The target is an acyl carrier protein from Alphaproteobacteria.

Target sequence: MSADSETSQEPVAEGAKAAAKPLPSRAVIDETLRSILVDVLGLDADDVETFDRDTGLFGELPELDSMAVAGLLTEIEDRLEIVIEDDEVDGEMLETFGGLMDFIETKTLLD

Starting nanobody, numbered sequentially along the chain: EVQLVESGGGLVQAGGSLRLSCAASGFTVSDGTTYWYRQAPGKQRVVVASIFSFGLTLYSNSVKGRFTISRDNAKNTVYLQMNSLKPEDTAVYYCARDYYDDDEYYLHWGQGTQVTVSS

Predicted starting complex, target first:
């Protein structure tokens, strides 16, 4: 069992795997998040495919308003099997695609 | 060149405290996410704390309420304040940060600092 979510290119610590559920890789998380954005926000899949870490989300995408945030977080919890506590949510975690990716990946790595 | 240098580890009695430092060079710590990982003997390296570029902090359940991650931007340094230490906190502690090169995601690692908590 390996902790395959790490993609470091410098001195890389090899992950060891536990007997618990396999952790999704960052690539799987990325693919899932793009699908959630399409499904929840009604965005064009071709456009979402072009998103990079610096792509603006909250405050940049009109489709991601305060009402849509709840739906987005619910789908993230459901599809990635994480729990997002109310005190963990702020608008700044949703400002860029990369920031949201980092938050989600961190949640999958934390027990 | 990007470098992360951990310091502050050592031997401490259960119930004691330590403060780890992660001095960064080559990047600004507030421009990305910094993590503290730990690796106990024979175990996987796991995340115990994170601080995002946007300031939010997250903790593993095993350290929540006892450890605090923080950042001093003027010193380009991230800290881990570890209180109420337990023998199960014994590990090599590493700081790591996200790094993006040509849209590829990587973690850059420090060399680690040993923390040993005796009962």
């Amino acid at each position: 069992m390996s902790a395959d979510s790490e993609t470091s290119q410098e001195p890389v610590a090899e992950g060891a795997k536990a007997a618990a559920k396999p952790l999704p890789s960052r690539a799987v998380i990325d693919e899932t998040l793009r699908s959630i954005l399409v499904d929840v926000l009604g965005l064009d899949a071709d456009d979402v495919e072009t998103f990079d870490r610096d792509t603006g989300l909250f405050g940049e995408l009109p489709e991601l308003d305060s009402m849509a945030v709840a739906g987005l977080l619910t789908e993230i919890e459901d599809r990635l099997e994480i729990v997002i506590e109310d005190d963990e949510v702020d608008g700044e975690m949703l400002e860029t695609f990369g920031g949201l990716m980092d938050f989600i990946e961190t949640k999958t790595l934390l027990d | 060149e990007v470098q992360l240098v951990e310091s502050g580890g050592g031997l401490v009695q259960a119930g004691g405290s330590l403060r780890l430092s992660c001095a960064a060079s080559g990047f600004t710590v507030s421009d990305g996410t910094t993590y503290w990982y730990r690796q106990a003997p024979g175990k996987q390296r796991v995340v115990v704390a994170s601080i995002f570029s946007f300031g939010l902090t997250l903790y593993s359940n095993s350290v929540k309420g006892r450890f605090t991650i923080s950042r001093d931007n003027a010193k380009n340094t991230v800290y881990l304040q570890m209180n109420s230490l337990k023998p199960e906190d014994t590990a090599v502690y590493y700081c790591a940060r996200d790094y993006y090169d040509d849209d590829e995601y990587y973690l850059h690692w420090g060399q680690g600092t040993q923390v040993t908590v005796s009962s």

Every structure and binding outcome here is computed rather than measured.

The first replacement is Asp102→Pro in the binder's CDR3, and its predicted consequence is greatly strengthened binding. The aspartate has no stable partner, whereas proline rests against target Asp52. The binder shifts, its Asp98 forming a salt bridge with target Arg26 and its Tyr100 trading a hydrogen bond to that arginine for one to target Asp30. Stiffening the loop and removing a negative charge near an acidic residue may both help. This variant becomes the parent sequence.

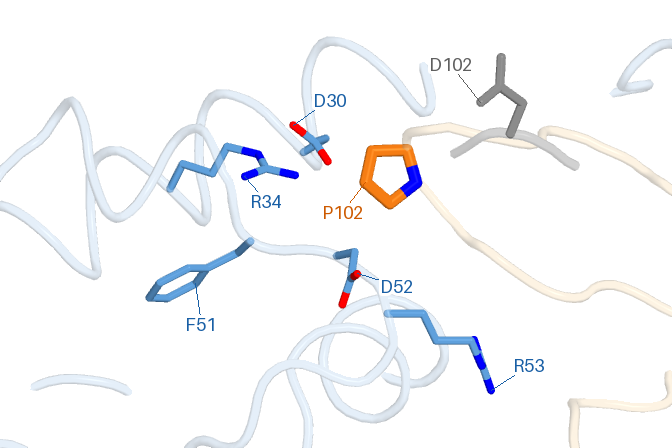
Asp102→Pro near target Asp52 and Arg53, with the old binder overlaid on the new pose, the old side chain gray, the new one orange and target residues blue. Each close-up shows one of several predicted models, with close polar atoms joined by dashes; a bond that most other predictions lack is treated as absent in the text.

For the Leu58→Ile variant in CDR2, predicted affinity declines sharply. Leucine reaches target Glu88, Phe103, Thr106, Lys107 and Leu110, but isoleucine retains only Leu110. Branching closer to the backbone probably spoils the fit to this largely helical surface. The parent sequence keeps leucine.

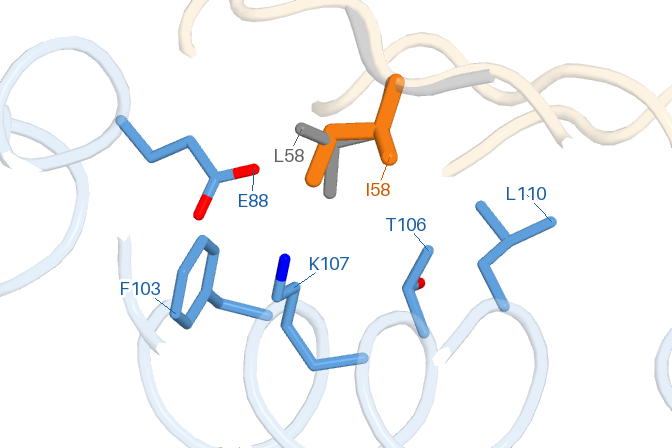
Leu58→Ile among target Glu88, Phe103, Thr106, Lys107 and Leu110.

The variant combining Phe52→Asp in CDR2 with Tyr100→Phe in CDR3 is modelled as a far worse binder than the parent sequence. Phe52 ordinarily lies against target Asp102, Phe103 and Thr106, while Tyr100 hydrogen-bonds to target Asp30. No reliable pose emerges. Repulsion between aspartates and loss of the tyrosine hydroxyl are both plausible causes.

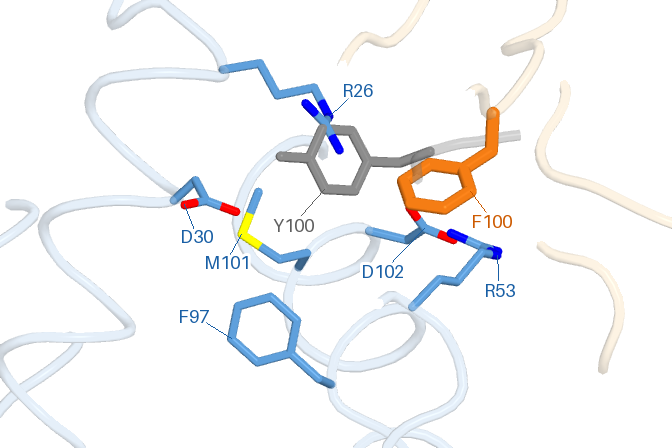
Tyr100→Phe with target Arg26, Asp30, Arg53 and Met101.

The binder bearing Phe52→Leu and Phe54→Gly, both in CDR2, is expected to stick about as well as the parent sequence. In a shifted pose, leucine still covers target Phe103 and Thr106. Glycine only grazes target Glu92, where the ring had also reached Met93 and Gly99. Neither ring seems indispensable in this combination, but the pair is not carried forward.

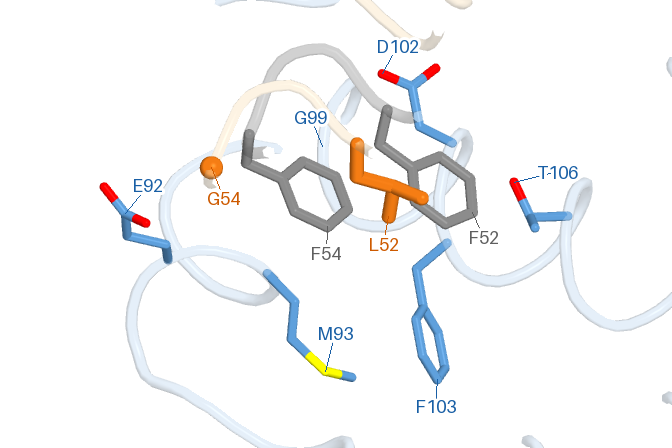
Phe52→Leu and Phe54→Gly with target Glu92, Met93, Phe103 and Thr106.

The variant with Tyr35→Gly in CDR1 and Tyr59→Arg in CDR2 is predicted to bind much worse. Tyr35 both presses on and hydrogen-bonds to target Thr106, whereas Tyr59 merely brushes target Leu110. The variant cannot be placed with confidence. Losing the more engaged Tyr35 is the likelier cause, although the replacements are not separated here.

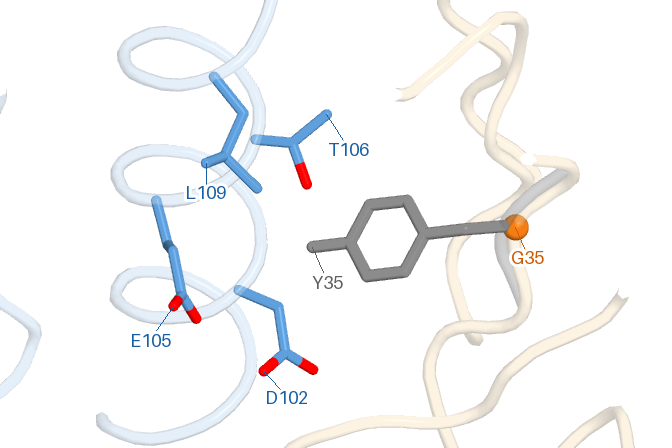
Tyr35→Gly, overlaid on the earlier pose, near target Glu105, Thr106 and Leu109.

The Leu56→Met variant in CDR2 is expected to lose much of its affinity. Leucine sits against target Glu88 and Phe103, and with methionine no dependable pose is found. There are thus no new contacts to explain so large a loss from a mild change.

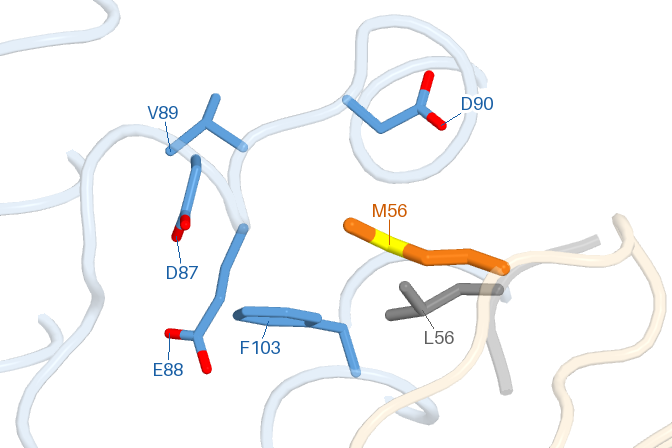
Leu56→Met near target Glu88, Asp90 and Phe103.

The computed consequence of Tyr100→Phe alone is greatly weakened binding. Tyrosine contacts target Arg26, Asp30 and Met101, with a hydrogen bond to Asp30 and a backbone-mediated one to Arg53. The pose shifts and phenylalanine holds no lasting contact, suggesting that the hydroxyl helps seat the ring on this charged surface. This replacement could by itself account for the earlier loss alongside Phe52→Asp.

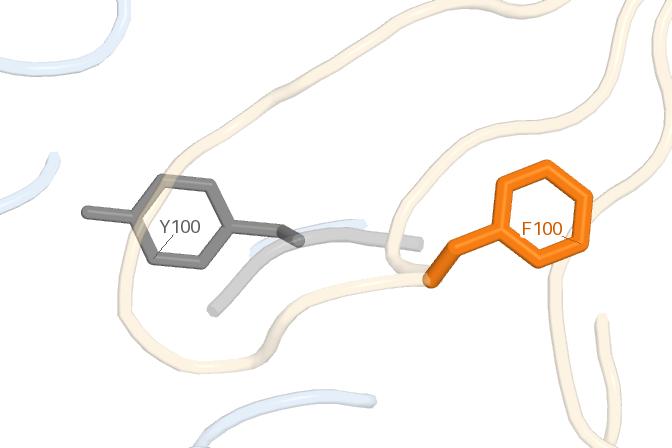
Tyr100→Phe, with the old binder overlaid on the new pose and no target residue near enough to draw.

For the Asp101→Gln variant in CDR3, predicted affinity holds steady. Aspartate scarcely reaches target Arg53, while glutamine lies against it. Neither the negative charge nor the closer contact appears decisive, and the parent sequence is unchanged.

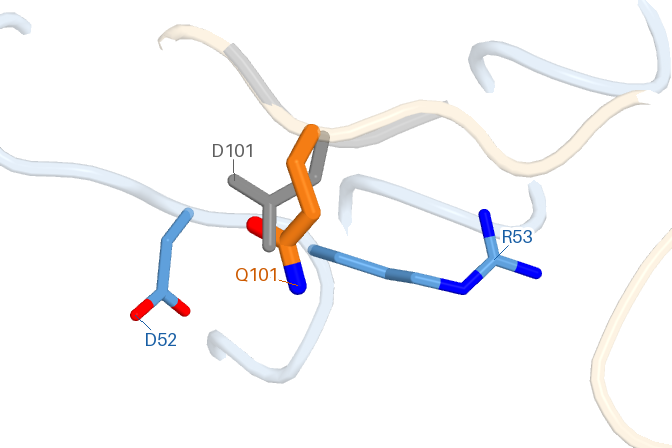
Asp101→Gln beside target Asp52 and Arg53.

The variant pairing Phe52→Asn with Tyr105→Asn in CDR3 is modelled as a worse binder than the parent sequence. Asn52 hydrogen-bonds to target Asp102 but gives up Phe103 and Thr106. Binder residue 105 leaves target Arg26 for a backbone-to-backbone hydrogen bond with Lys21, and the shifted binder loses the bond from its Tyr35 to target Thr106. The new polar contacts apparently fall short of compensating, though the blame cannot be apportioned.

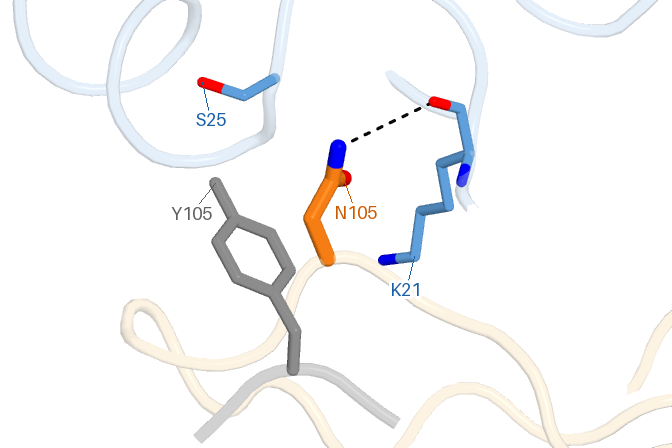
Tyr105→Asn near target Lys21 and Ser25, with the old binder overlaid on the new pose.

The binder bearing Leu56→Met together with Tyr99→Glu in CDR3 is expected to stick better than the parent sequence. Methionine keeps leucine's partners, target Glu88 and Phe103, while glutamate abandons tyrosine's contact with target Arg53 and finds no steady substitute. As the pose shifts, binder Asp101 gains a backbone hydrogen bond to target Arg26, and binder Tyr100 loses its bond to target Asp30. Since Met56 alone is strongly unfavorable, the change at 99 seems to make the difference in this pairing, perhaps by letting CDR3 resettle. Both replacements enter the parent sequence.

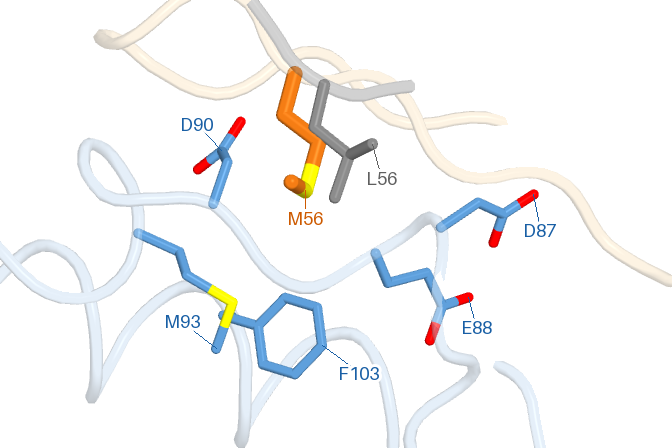
Leu56→Met with target Glu88, Met93 and Phe103.

The Phe52→Tyr variant is predicted to bind far worse than this new parent sequence. Phenylalanine fits against target Asp102, Phe103 and Thr106, but tyrosine yields no trustworthy pose. The site may have neither room nor a suitable partner for the added hydroxyl.

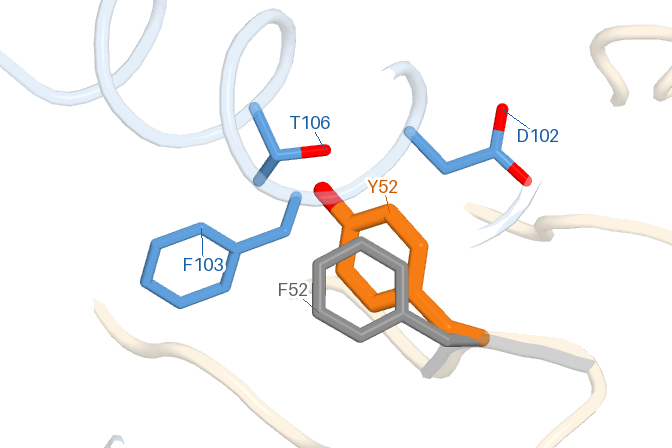
Phe52→Tyr, overlaid on the earlier pose, against target Asp102, Phe103 and Thr106.

The Tyr35→Thr variant is expected to lose a great deal of affinity. Tyrosine now spans target Thr106 and Leu109, hydrogen-bonding to the former, and without it the binder's placement is uncertain. Threonine also has a hydroxyl but probably lacks the reach.

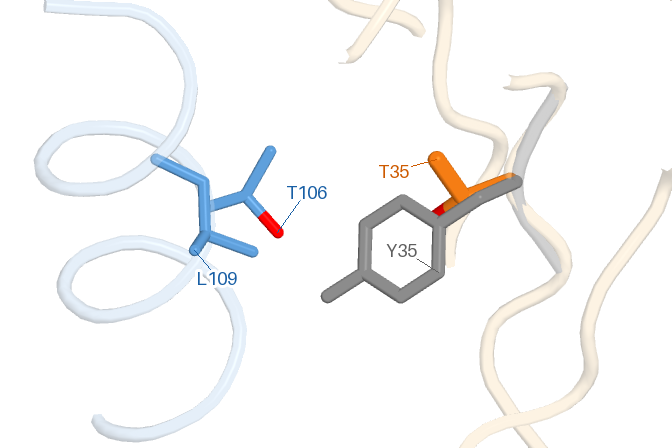
Tyr35→Thr, overlaid on the earlier pose, near target Thr106 and Leu109.

The predicted consequence of Phe54→Lys with Tyr100→Gln is severely weakened binding. In the parent sequence, Phe54 covers target Glu92, Met93 and Gly99, and Tyr100 leans on target Arg53. The variant has no reliable pose. Earlier variants cast more suspicion on losing Tyr100, but lysine at 54 may carry its own cost.

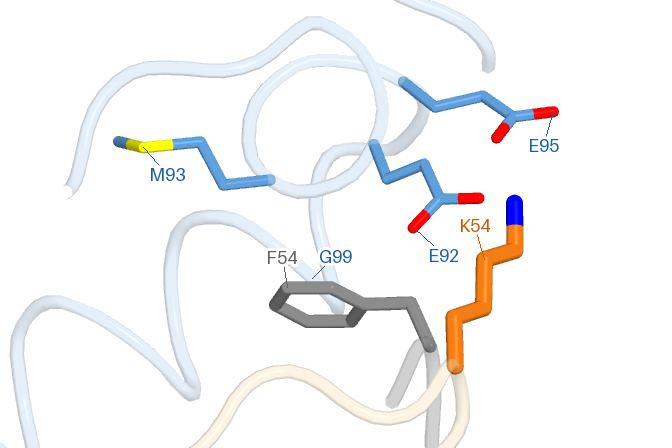
Phe54→Lys, overlaid on the earlier pose, near target Glu92, Met93, Glu95 and Gly99.

For the Phe52→Thr variant, computed affinity falls steeply. Threonine only skims target Asp102 and misses Phe103 and Thr106. The binder shifts, parting its Met56 from target Glu88 and its Leu58 from target Lys107, and breaking the hydrogen bond of its Tyr35. A sizeable nonpolar group at 52 appears to keep these neighbors in register.

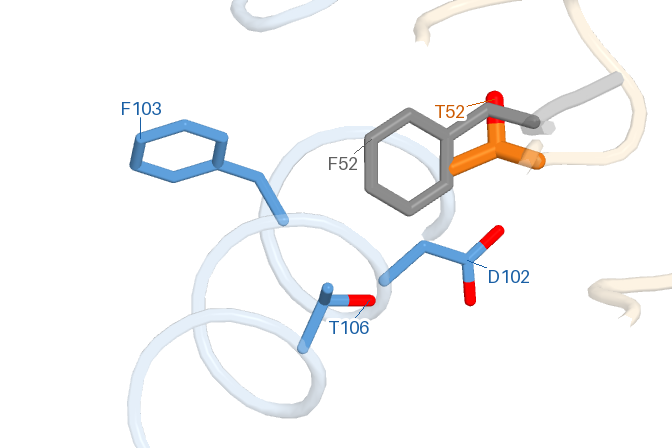
Phe52→Thr with target Asp102, Phe103 and Thr106.

The Tyr35→Asn variant is modelled as a much poorer binder than the parent sequence. It adopts a different pose, in which asparagine hydrogen-bonds to target Ser66 instead of meeting Thr106 and Leu109. A short polar side chain again seems unable to stand in for tyrosine.

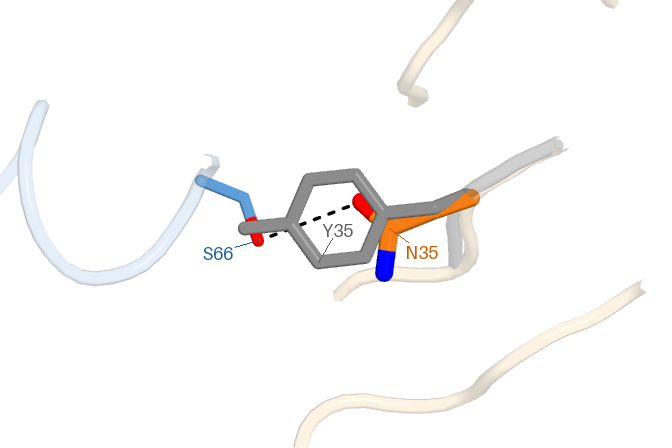
Tyr35→Asn near target Ser66, with the old binder overlaid on the new pose.

The binder bearing Glu99→Arg is expected to stick better than the parent sequence. Glutamate has no stable contact, whereas arginine lies against target Arg53 despite their like charges. In the shifted pose, binder Tyr100 hydrogen-bonds to target Asp30 and Arg34, and binder Asp98 moves away from the similarly charged target Asp102. These changes plausibly outweigh the new repulsion and the loss of the backbone bond between binder Asp101 and target Arg26. Arg99 joins the parent sequence.

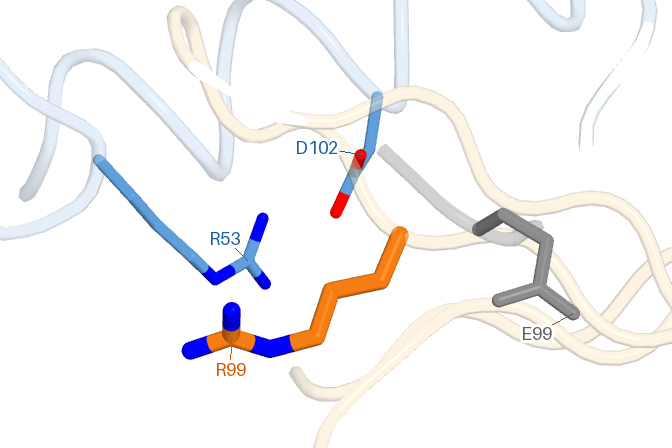
Glu99→Arg near target Arg53 and Asp102, with the old binder overlaid on the new pose.

The Tyr105→Gln variant is predicted to keep about the affinity of the parent sequence. Tyrosine by now only grazes target Ala27, and glutamine settles against target Arg26 without evident benefit. The position seems peripheral, and the replacement is not retained.

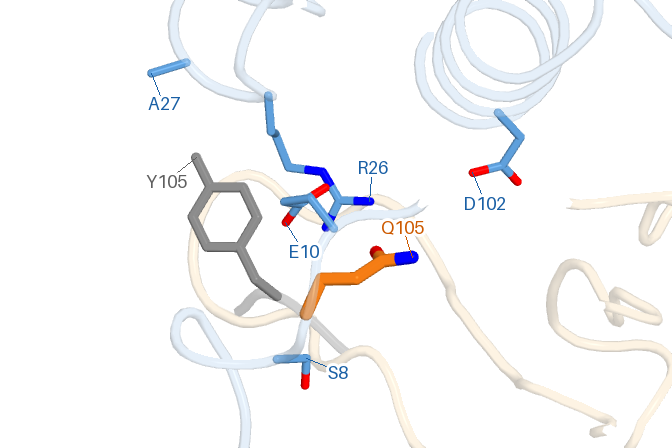
Tyr105→Gln near target Ser8, Arg26 and Ala27.

The best design overall carries Leu56→Met, Tyr99→Arg and Asp102→Pro. Its interface is confidently modelled, and it is predicted to bind far better than the starting nanobody.

Final sequence: EVQLVESGGGLVQAGGSLRLSCAASGFTVSDGTTYWYRQAPGKQRVVVASIFSFGMTLYSNSVKGRFTISRDNAKNTVYLQMNSLKPEDTAVYYCARDRYDPDEYYLHWGQGTQVTVSS

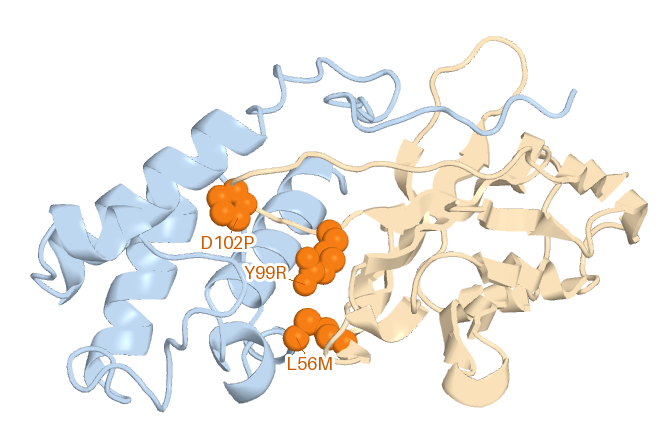
The final complex, with the target pale blue, the binder pale orange and side chains that differ from the start as orange spheres.

The predictions favor a binder that covers the target from Phe103 to Leu110 with closely fitted, largely nonpolar side chains: tyrosine at 35, phenylalanine at 52 and leucine at 58, beside the unvaried framework Val47. Leucine at 52 is tolerated together with glycine at 54, while methionine at 56 is favored only in company with a change at 99. Against the target's charged patch of Arg26, Asp30, Arg34 and Arg53, they favor a CDR3 with arginine at 99, a hydrogen-bonding tyrosine at 100 and proline at 102, and they allow glutamine at 101 or 105. They disfavor short side chains at 35, polar groups at 52, isoleucine at 58 and removal of the hydroxyl at 100.